The target is the OCT domain of the GTPase Obg from Thermoanaerobacter sp.

Target sequence: TPPEEEETLNIEVKDNTYYLSGTKIDKLLKRVNLQDEHSLRYFEMLLRKSGVIDALKEKGFKSGDTINVRDFEFEYYE

Starting minibinder sequence: SPASNFEVDVVDAKGNVFTATTVKELRKYLKEKGRYLFRYRDKNGEIRWYSAPRLVKVLFEDGKITEEELKELQ

This is the structural model for those sequences.
């Protein structure tokens, strides 16, 4: 039986910005268009429900800190 | 002193674009948080999309706005 493909989440911190990448992020991005501001709010909800925000907090993330996804940067507030 | 100029594309949900080059032009768009996204080429030549609060900080870091303007716009 072939091994199951494992979902990945990468978090890198540089200059107080948290850079997200990996297959988990790729899957979430398929459900949104980040150039639409209503979709940014939806994407933030997906980040909360998928556990990405919890993972960020384990790395020191606080409300108001900056998240980078691809060519988008935004502050996330709880 | 010389005015610090920049070019920021202000984009609404319909895709309409207004290019702001001064704080005066940008101010009203920044105050409507969550309504607009902002496209800006930083000092390193990287083009990114920004939320309003993040854009203000990046403009300050790039020397395009003063500390007084930073405090006003936050």
């Amino acid at each position: 039986t072939p091994p199951e493909e494992e979902e990945t989440l990468n978090i890198e911190v540089k200059d107080n910005t948290y850079y997200l990448s990996g297959t988990k992020i790729d899957k979430l991005l398929k459900r949104v268009n980040l150039q639409d501001e209503h979709s940014l709010r939806y994407f933030e909800m997906l980040l909360r429900k998928s556990g990405v925000i919890d993972a960020l907090k384990e790395k020191g993330f606080k409300s108001g800190d900056t998240i980078n996804v691809r060519d988008f940067e935004f502050e996330y507030y709880e | 002193s010389p005015a610090s100029n920049f070019e920021v594309d202000v984009v609404d949900a319909k895709g309409n674009v207004f290019t702001a080059t001064t704080v005066k032009e940008l101010r009203k768009y920044l105050k409507e948080k969550g309504r607009y996204l902002f496209r800006y080429r930083d000092k390193n030549g990287e083009i990114r999309w920004y939320s309003a609060p993040r854009l203000v900080k990046v403009l300050f870091e790039d020397g395009k706005i003063t500390e007084e303007e930073l405090k006003e716009l936050q």

All structures and binding outcomes described here are computed, and none is measured.

Trial 1 grafts G34V, W49Y and R54K onto the starting design and leaves its predicted grip on the target about unchanged. In the starting binder, Gly34 grazes target Glu37, while Trp49 lies against target Phe72 and pairs its strand backbone with target Asp71 and Glu73. Binder Arg54, on the second helix, rests on target Thr66 and forms a salt bridge with Glu73. The variant cannot be placed reliably, so its contacts are unknown, and the substitutions are dropped.

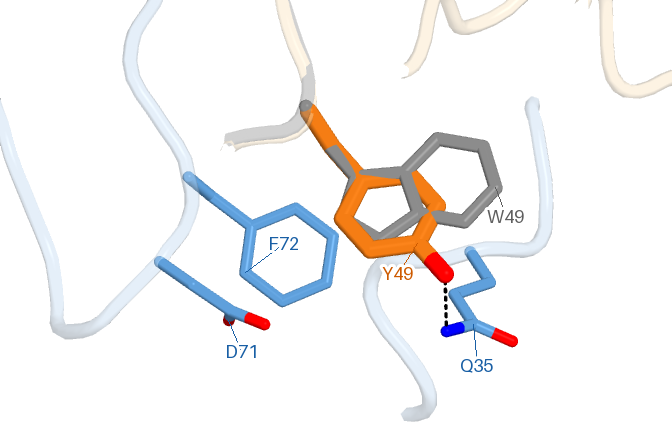
W49Y is shown near target Gln35, Asp71 and Phe72, with the old side chain gray, the new one orange and the target's residues blue. Dashes in these pictures mark polar contacts in a single prediction; the description keeps to bonds found in a majority of the models.

In trial 2, the call for P53R is that predicted binding is flat. Binder Pro53, in the second helix, only brushes target Glu75 and Tyr77. An arginine could in principle pair with the glutamate, but the pose is too uncertain to show whether it does. Proline stays.

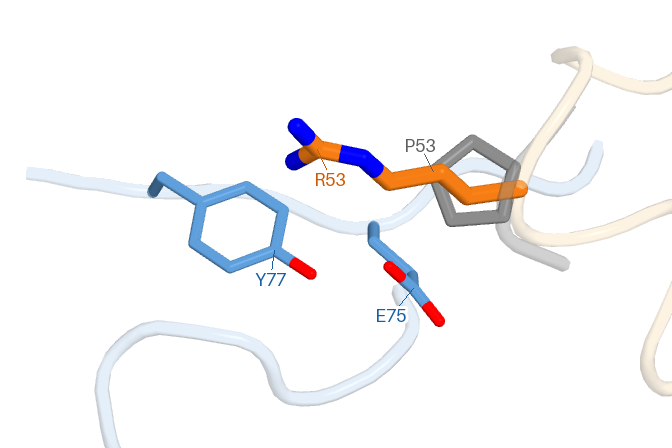
P53R is shown with target Glu75 and Tyr77.

The R54S variant of trial 3 is predicted to bind less tightly than the starting design. Serine is short and neutral, so it probably cannot replace the arginine's salt bridge to target Glu73 or its contact with Thr66. That inference rests on the old contacts, since the variant has no dependable pose. Arg54 is retained.

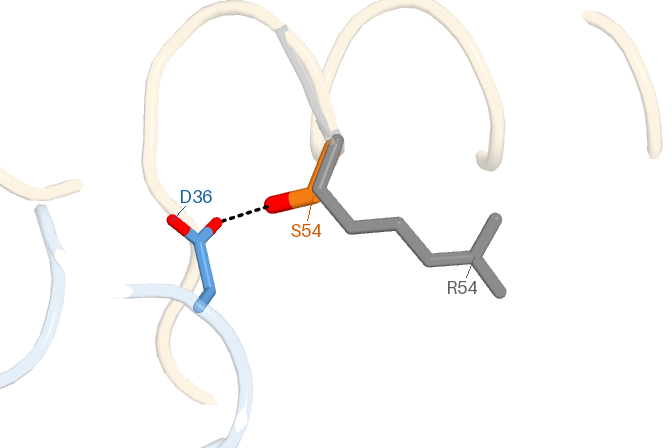
R54S is shown near target Asp36, with the old binder laid onto the new pose.

As a result of S51R in trial 4, computed affinity is neither gained nor lost. Binder Ser51 sits in the loop after the fourth strand, touching target Phe74 and hydrogen bonding to Glu73 backbone to backbone. Such a bond needs no particular side chain, which might explain the tolerance, though the arginine's placement is uncertain. The starting design remains the best so far.

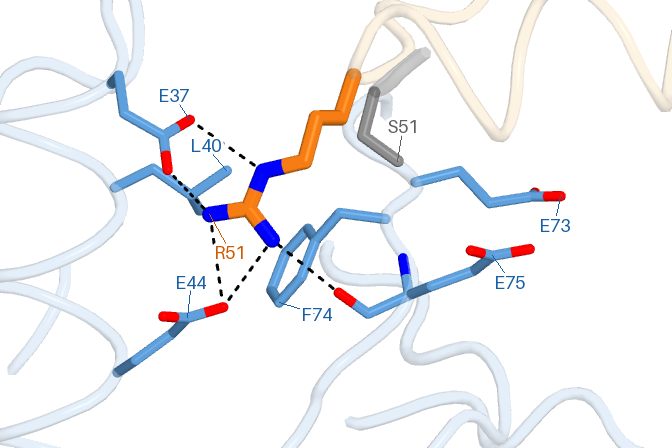
S51R is shown with target Glu37, Leu40, Glu44, Glu73, Phe74 and Glu75.

Modelling of trial 5 suggests that, upon Y36H, the binder gains affinity. Both the old tyrosine and the smaller histidine make only glancing contact with target Glu37 from this binder loop, so the local contacts do not explain the gain. Elsewhere, binder Ser51 acquires a hydrogen bond to the backbone of target Glu75, which may reflect better seating overall. Y36H is carried forward.

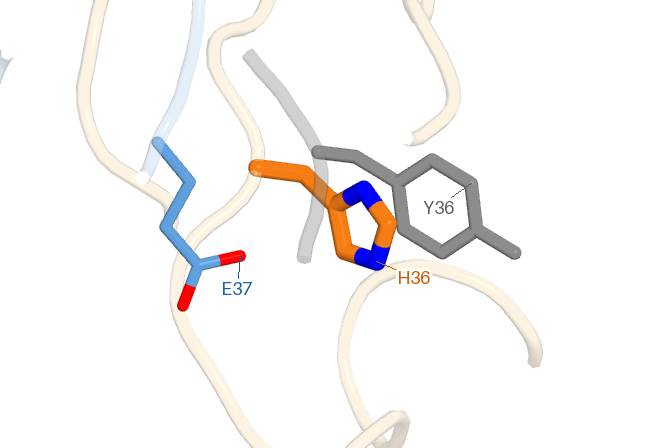
Y36H is shown beside target Glu37.

Trial 6 modifies the binder through L37Y, S51A and P53R, and its predicted affinity falls. In the best design so far, loop residue Leu37 lies against target Gln35, Asp36 and Phe72, while binder Ser51 and Pro53 both meet target Glu75. The substitutions put a polar-tipped ring at 37, remove the hydroxyl at 51 and add a long charged side chain at 53. Without a trustworthy pose or separate tests on this design, the loss cannot be assigned to any one of them. None is kept.

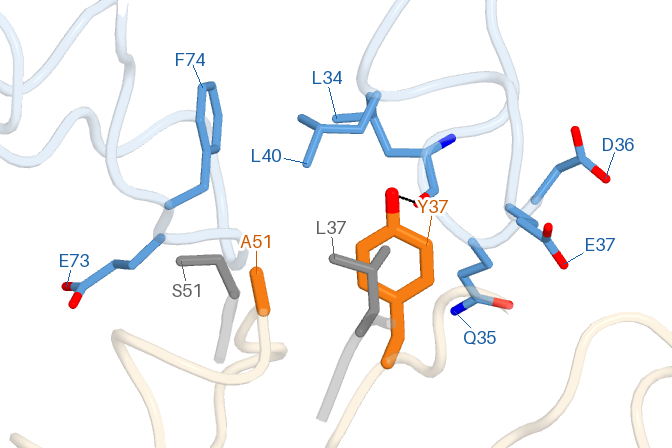
L37Y and S51A are shown with target Leu34, Gln35, Asp36, Glu37, Leu40, Glu73 and Phe74.

In trial 7, grafting I47Y, W49Y and P53S onto the best design so far improves its modelled grip. On the binder's fourth strand, Tyr49 preserves the backbone pairing and the contact with target Phe72. It also settles against target Gln35 and Asp71 and hydrogen bonds to Gln35, as suits a ring that carries a hydroxyl. Binder Ser53 hydrogen bonds to target Glu75, which proline could only lean on, while position 47 still just skims target Asp71.

Nearby, binder His36 closes on target Glu37 and binder Leu37 trades target Asp36 for Leu34, while binder Arg48 loses its packing against target Glu73. This trial cannot divide the credit, and all three substitutions are carried forward.

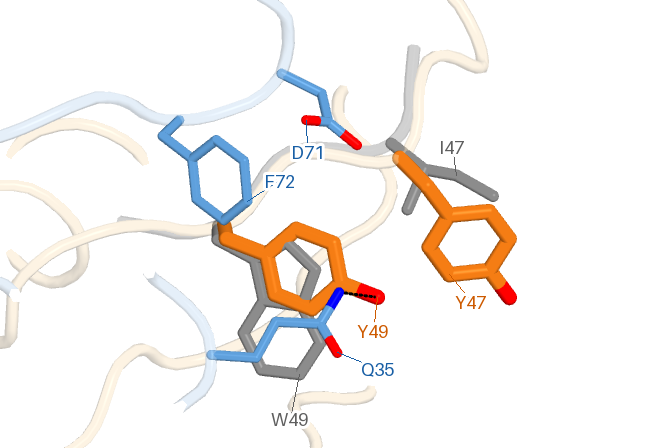
W49Y and I47Y are shown with target Gln35, Asp71 and Phe72.

For Y49W in trial 8, the call is that predicted binding is down. Tryptophan maintains the backbone pairing and still touches target Gln35 and Phe72, but gives up the hydrogen bond to Gln35 and the packing against Asp71. New contacts elsewhere, including a salt bridge from binder Arg39 to target Asp71, apparently do not compensate. The smaller tyrosine seems better suited to this partly polar site, and it stays.

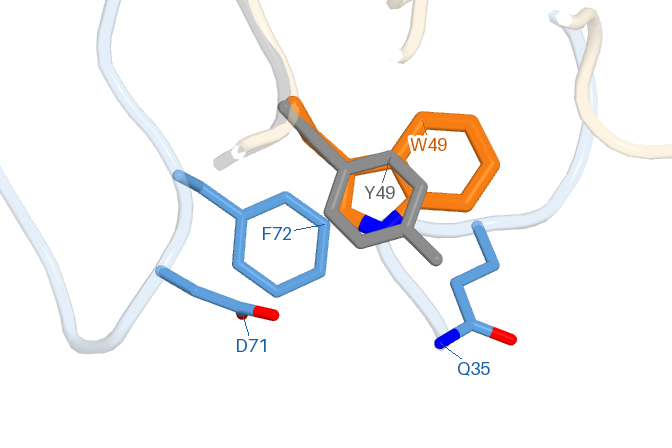
Y49W is shown with target Gln35, Asp71 and Phe72.

The S53Y variant of trial 9 is expected to bind far less tightly than the best design so far. The new ring lies against target Glu75 without the serine's hydrogen bond. Distant contacts move too: binder His36 leaves target Glu37, and binder Leu37 slips from target Leu34 to Gln35. This suggests that a bulky, rigid ring on the helix disturbs the seating of the whole binder. Ser53 is retained.

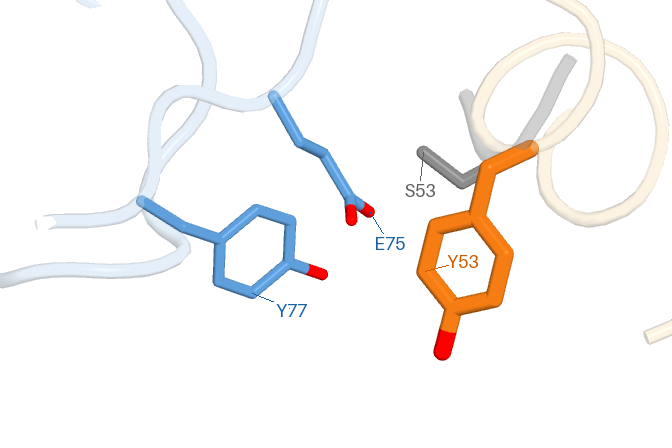
S53Y is shown with target Glu75 and Tyr77.

As a result of L37F, Y49W and S53R in trial 10, predicted affinity is essentially unchanged. Binder Phe37 keeps the leucine's contacts with target Leu34 and Phe72 and also reaches Leu40 and Phe74. Binder Trp49 again lacks the hydrogen bond to target Gln35, and Arg53 exchanges the bond to target Glu75 for contact with Tyr77. Since Y49W alone is unfavorable, something else in the set probably offsets it. The variant is set aside.

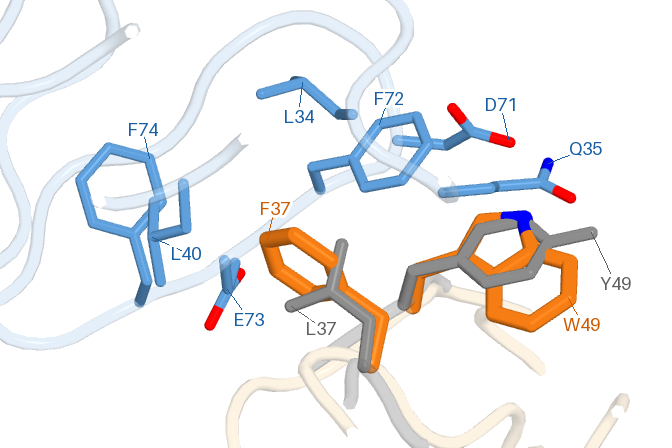
Y49W and L37F are shown with target Leu34, Gln35, Leu40, Asp71, Phe72, Glu73 and Phe74.

Modelling of trial 11 suggests that, with L37F alone, the binder gains a great deal of affinity. Target Leu34, Leu40, Phe72 and Phe74 form a hydrophobic patch drawn from a loop, a helix and a strand. Leucine covers only part of it, whereas the broader phenylalanine ring spans it. Fuller burial of this nonpolar surface is the likely reason for the gain, which comes even though binder Arg48 loses contact with target Asp71. L37F is carried forward.

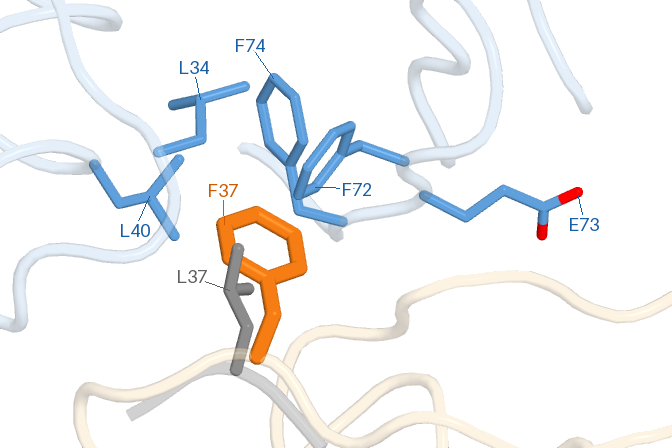
L37F is shown with target Leu34, Leu40, Phe72, Glu73 and Phe74.

Trial 12 alters the binder through R35Y, F37Y and Y49W, and its computed affinity falls sharply. Binder Tyr35 rests on target Arg41, removing a close approach of positive charges but giving up contact with target Glu37. Binder Tyr37 still meets target Leu40, Phe72 and Phe74 but loses Leu34, and Trp49 no longer packs against target Asp71. Bringing a hydroxyl into the hydrophobic patch is plausibly costly, although its share cannot be separated from the other substitutions. All three are dropped.

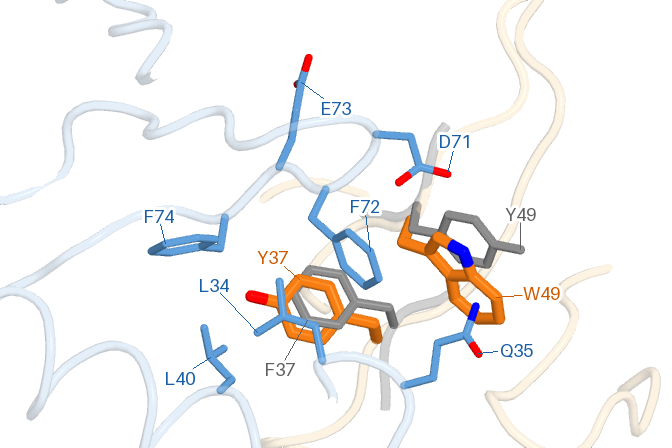
F37Y and Y49W are shown with target Leu34, Gln35, Leu40, Asp71, Phe72, Glu73 and Phe74.

In trial 13, grafting Y49W alone onto the best design so far, which now carries Phe37, loosens its predicted grip. Here both rings touch target Gln35, Asp71 and Phe72 with the same backbone pairing, and neither hydrogen bonds to Gln35. The variant even adds the salt bridge from binder Arg39 to target Asp71, so the contacts do not account for the loss. The preference for tyrosine therefore seems to involve more than the hydrogen bond seen earlier. Tyr49 stays.

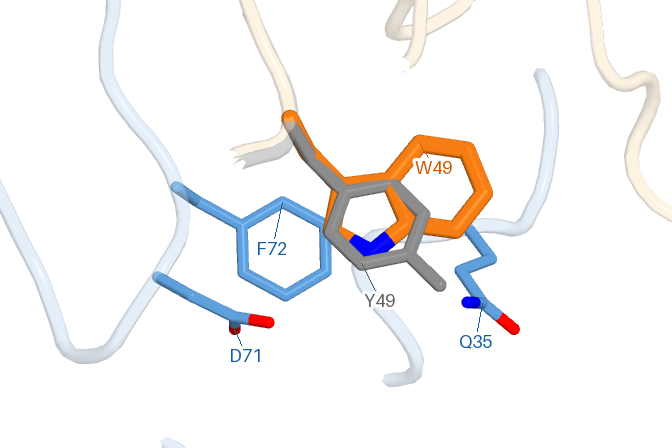
Y49W is shown beside target Gln35, Asp71 and Phe72.

The call for S53R in trial 14 is that computed binding is flat. The binder loses its hydrogen bond to target Glu75, and the arginine lies against target Tyr77 instead. That bond thus appears replaceable, which supports reading trial 9 as a problem of shape: a flexible arginine can find another resting place where a rigid ring may not. Ser53 is kept.

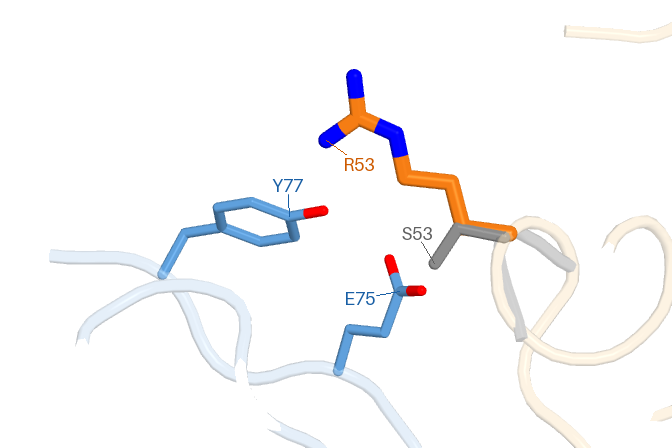
S53R is shown with target Glu75 and Tyr77.

The variant in trial 15, with R35N, H36N and R48L, is predicted to bind far less tightly than the best design so far. Before the change, binder Arg35 and His36 both lie against target Glu37, and binder Arg48 forms a salt bridge with target Glu73. Leucine cannot make that bridge, and the shorter asparagines may not reach Glu37. Removing positive charge opposite an acidic surface is a plausible cause, but the pose is unreliable and no substitution is isolated. None is carried forward.

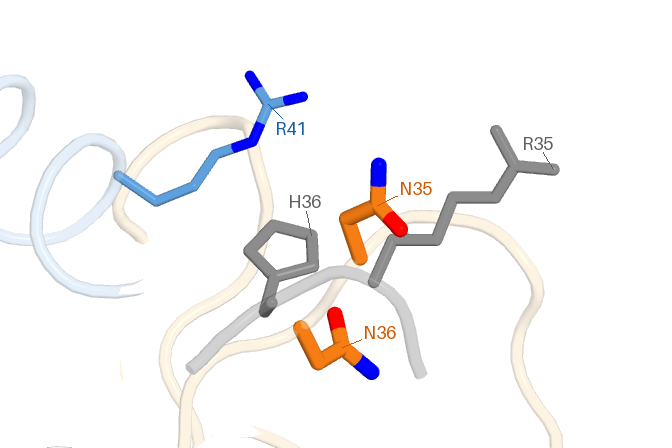
R35N and H36N are shown near target Arg41, with the old binder laid onto the new pose.

The best design overall is that of trial 11, which carries Y36H, L37F, I47Y, W49Y and P53S. It is predicted to bind far better than the starting design, and its interface is modelled with confidence.

Final sequence: SPASNFEVDVVDAKGNVFTATTVKELRKYLKEKGRHFFRYRDKNGEYRYYSASRLVKVLFEDGKITEEELKELQ

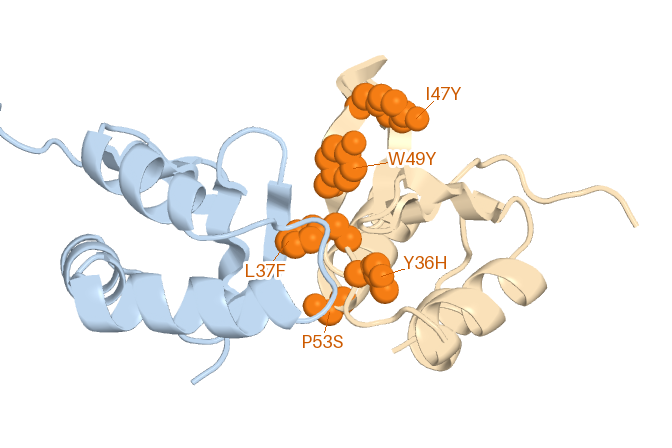
The whole final complex is shown with the target pale blue, the binder pale orange and the side chains that differ from the start as orange spheres.

The predictions favor a binder that pairs a strand with the target's backbone at Asp71 and Glu73, here through binder positions 49 and 51, and covers the adjacent hydrophobic patch of Leu34, Leu40, Phe72 and Phe74. Phenylalanine at binder position 37 serves that patch much better than leucine. At binder position 49, tyrosine is preferred to tryptophan, and at 36, histidine to tyrosine, though the contacts fully explain neither preference.

Around this core, the predictions favor long, positive side chains facing the target's acidic strand: binder Arg48 and Arg54 for target Glu73, and binder Lys57 for target Glu75. Of these, only Arg54 is tested on its own. Binder position 53 accepts a small hydrogen-bonding serine or a flexible arginine. The clearest things to avoid are tyrosine at 53, serine at 54 and tryptophan at 49. Tyrosine at 37 and the joint removal of Arg35, His36 and Arg48 also look unfavorable, though that evidence comes only from combined substitutions.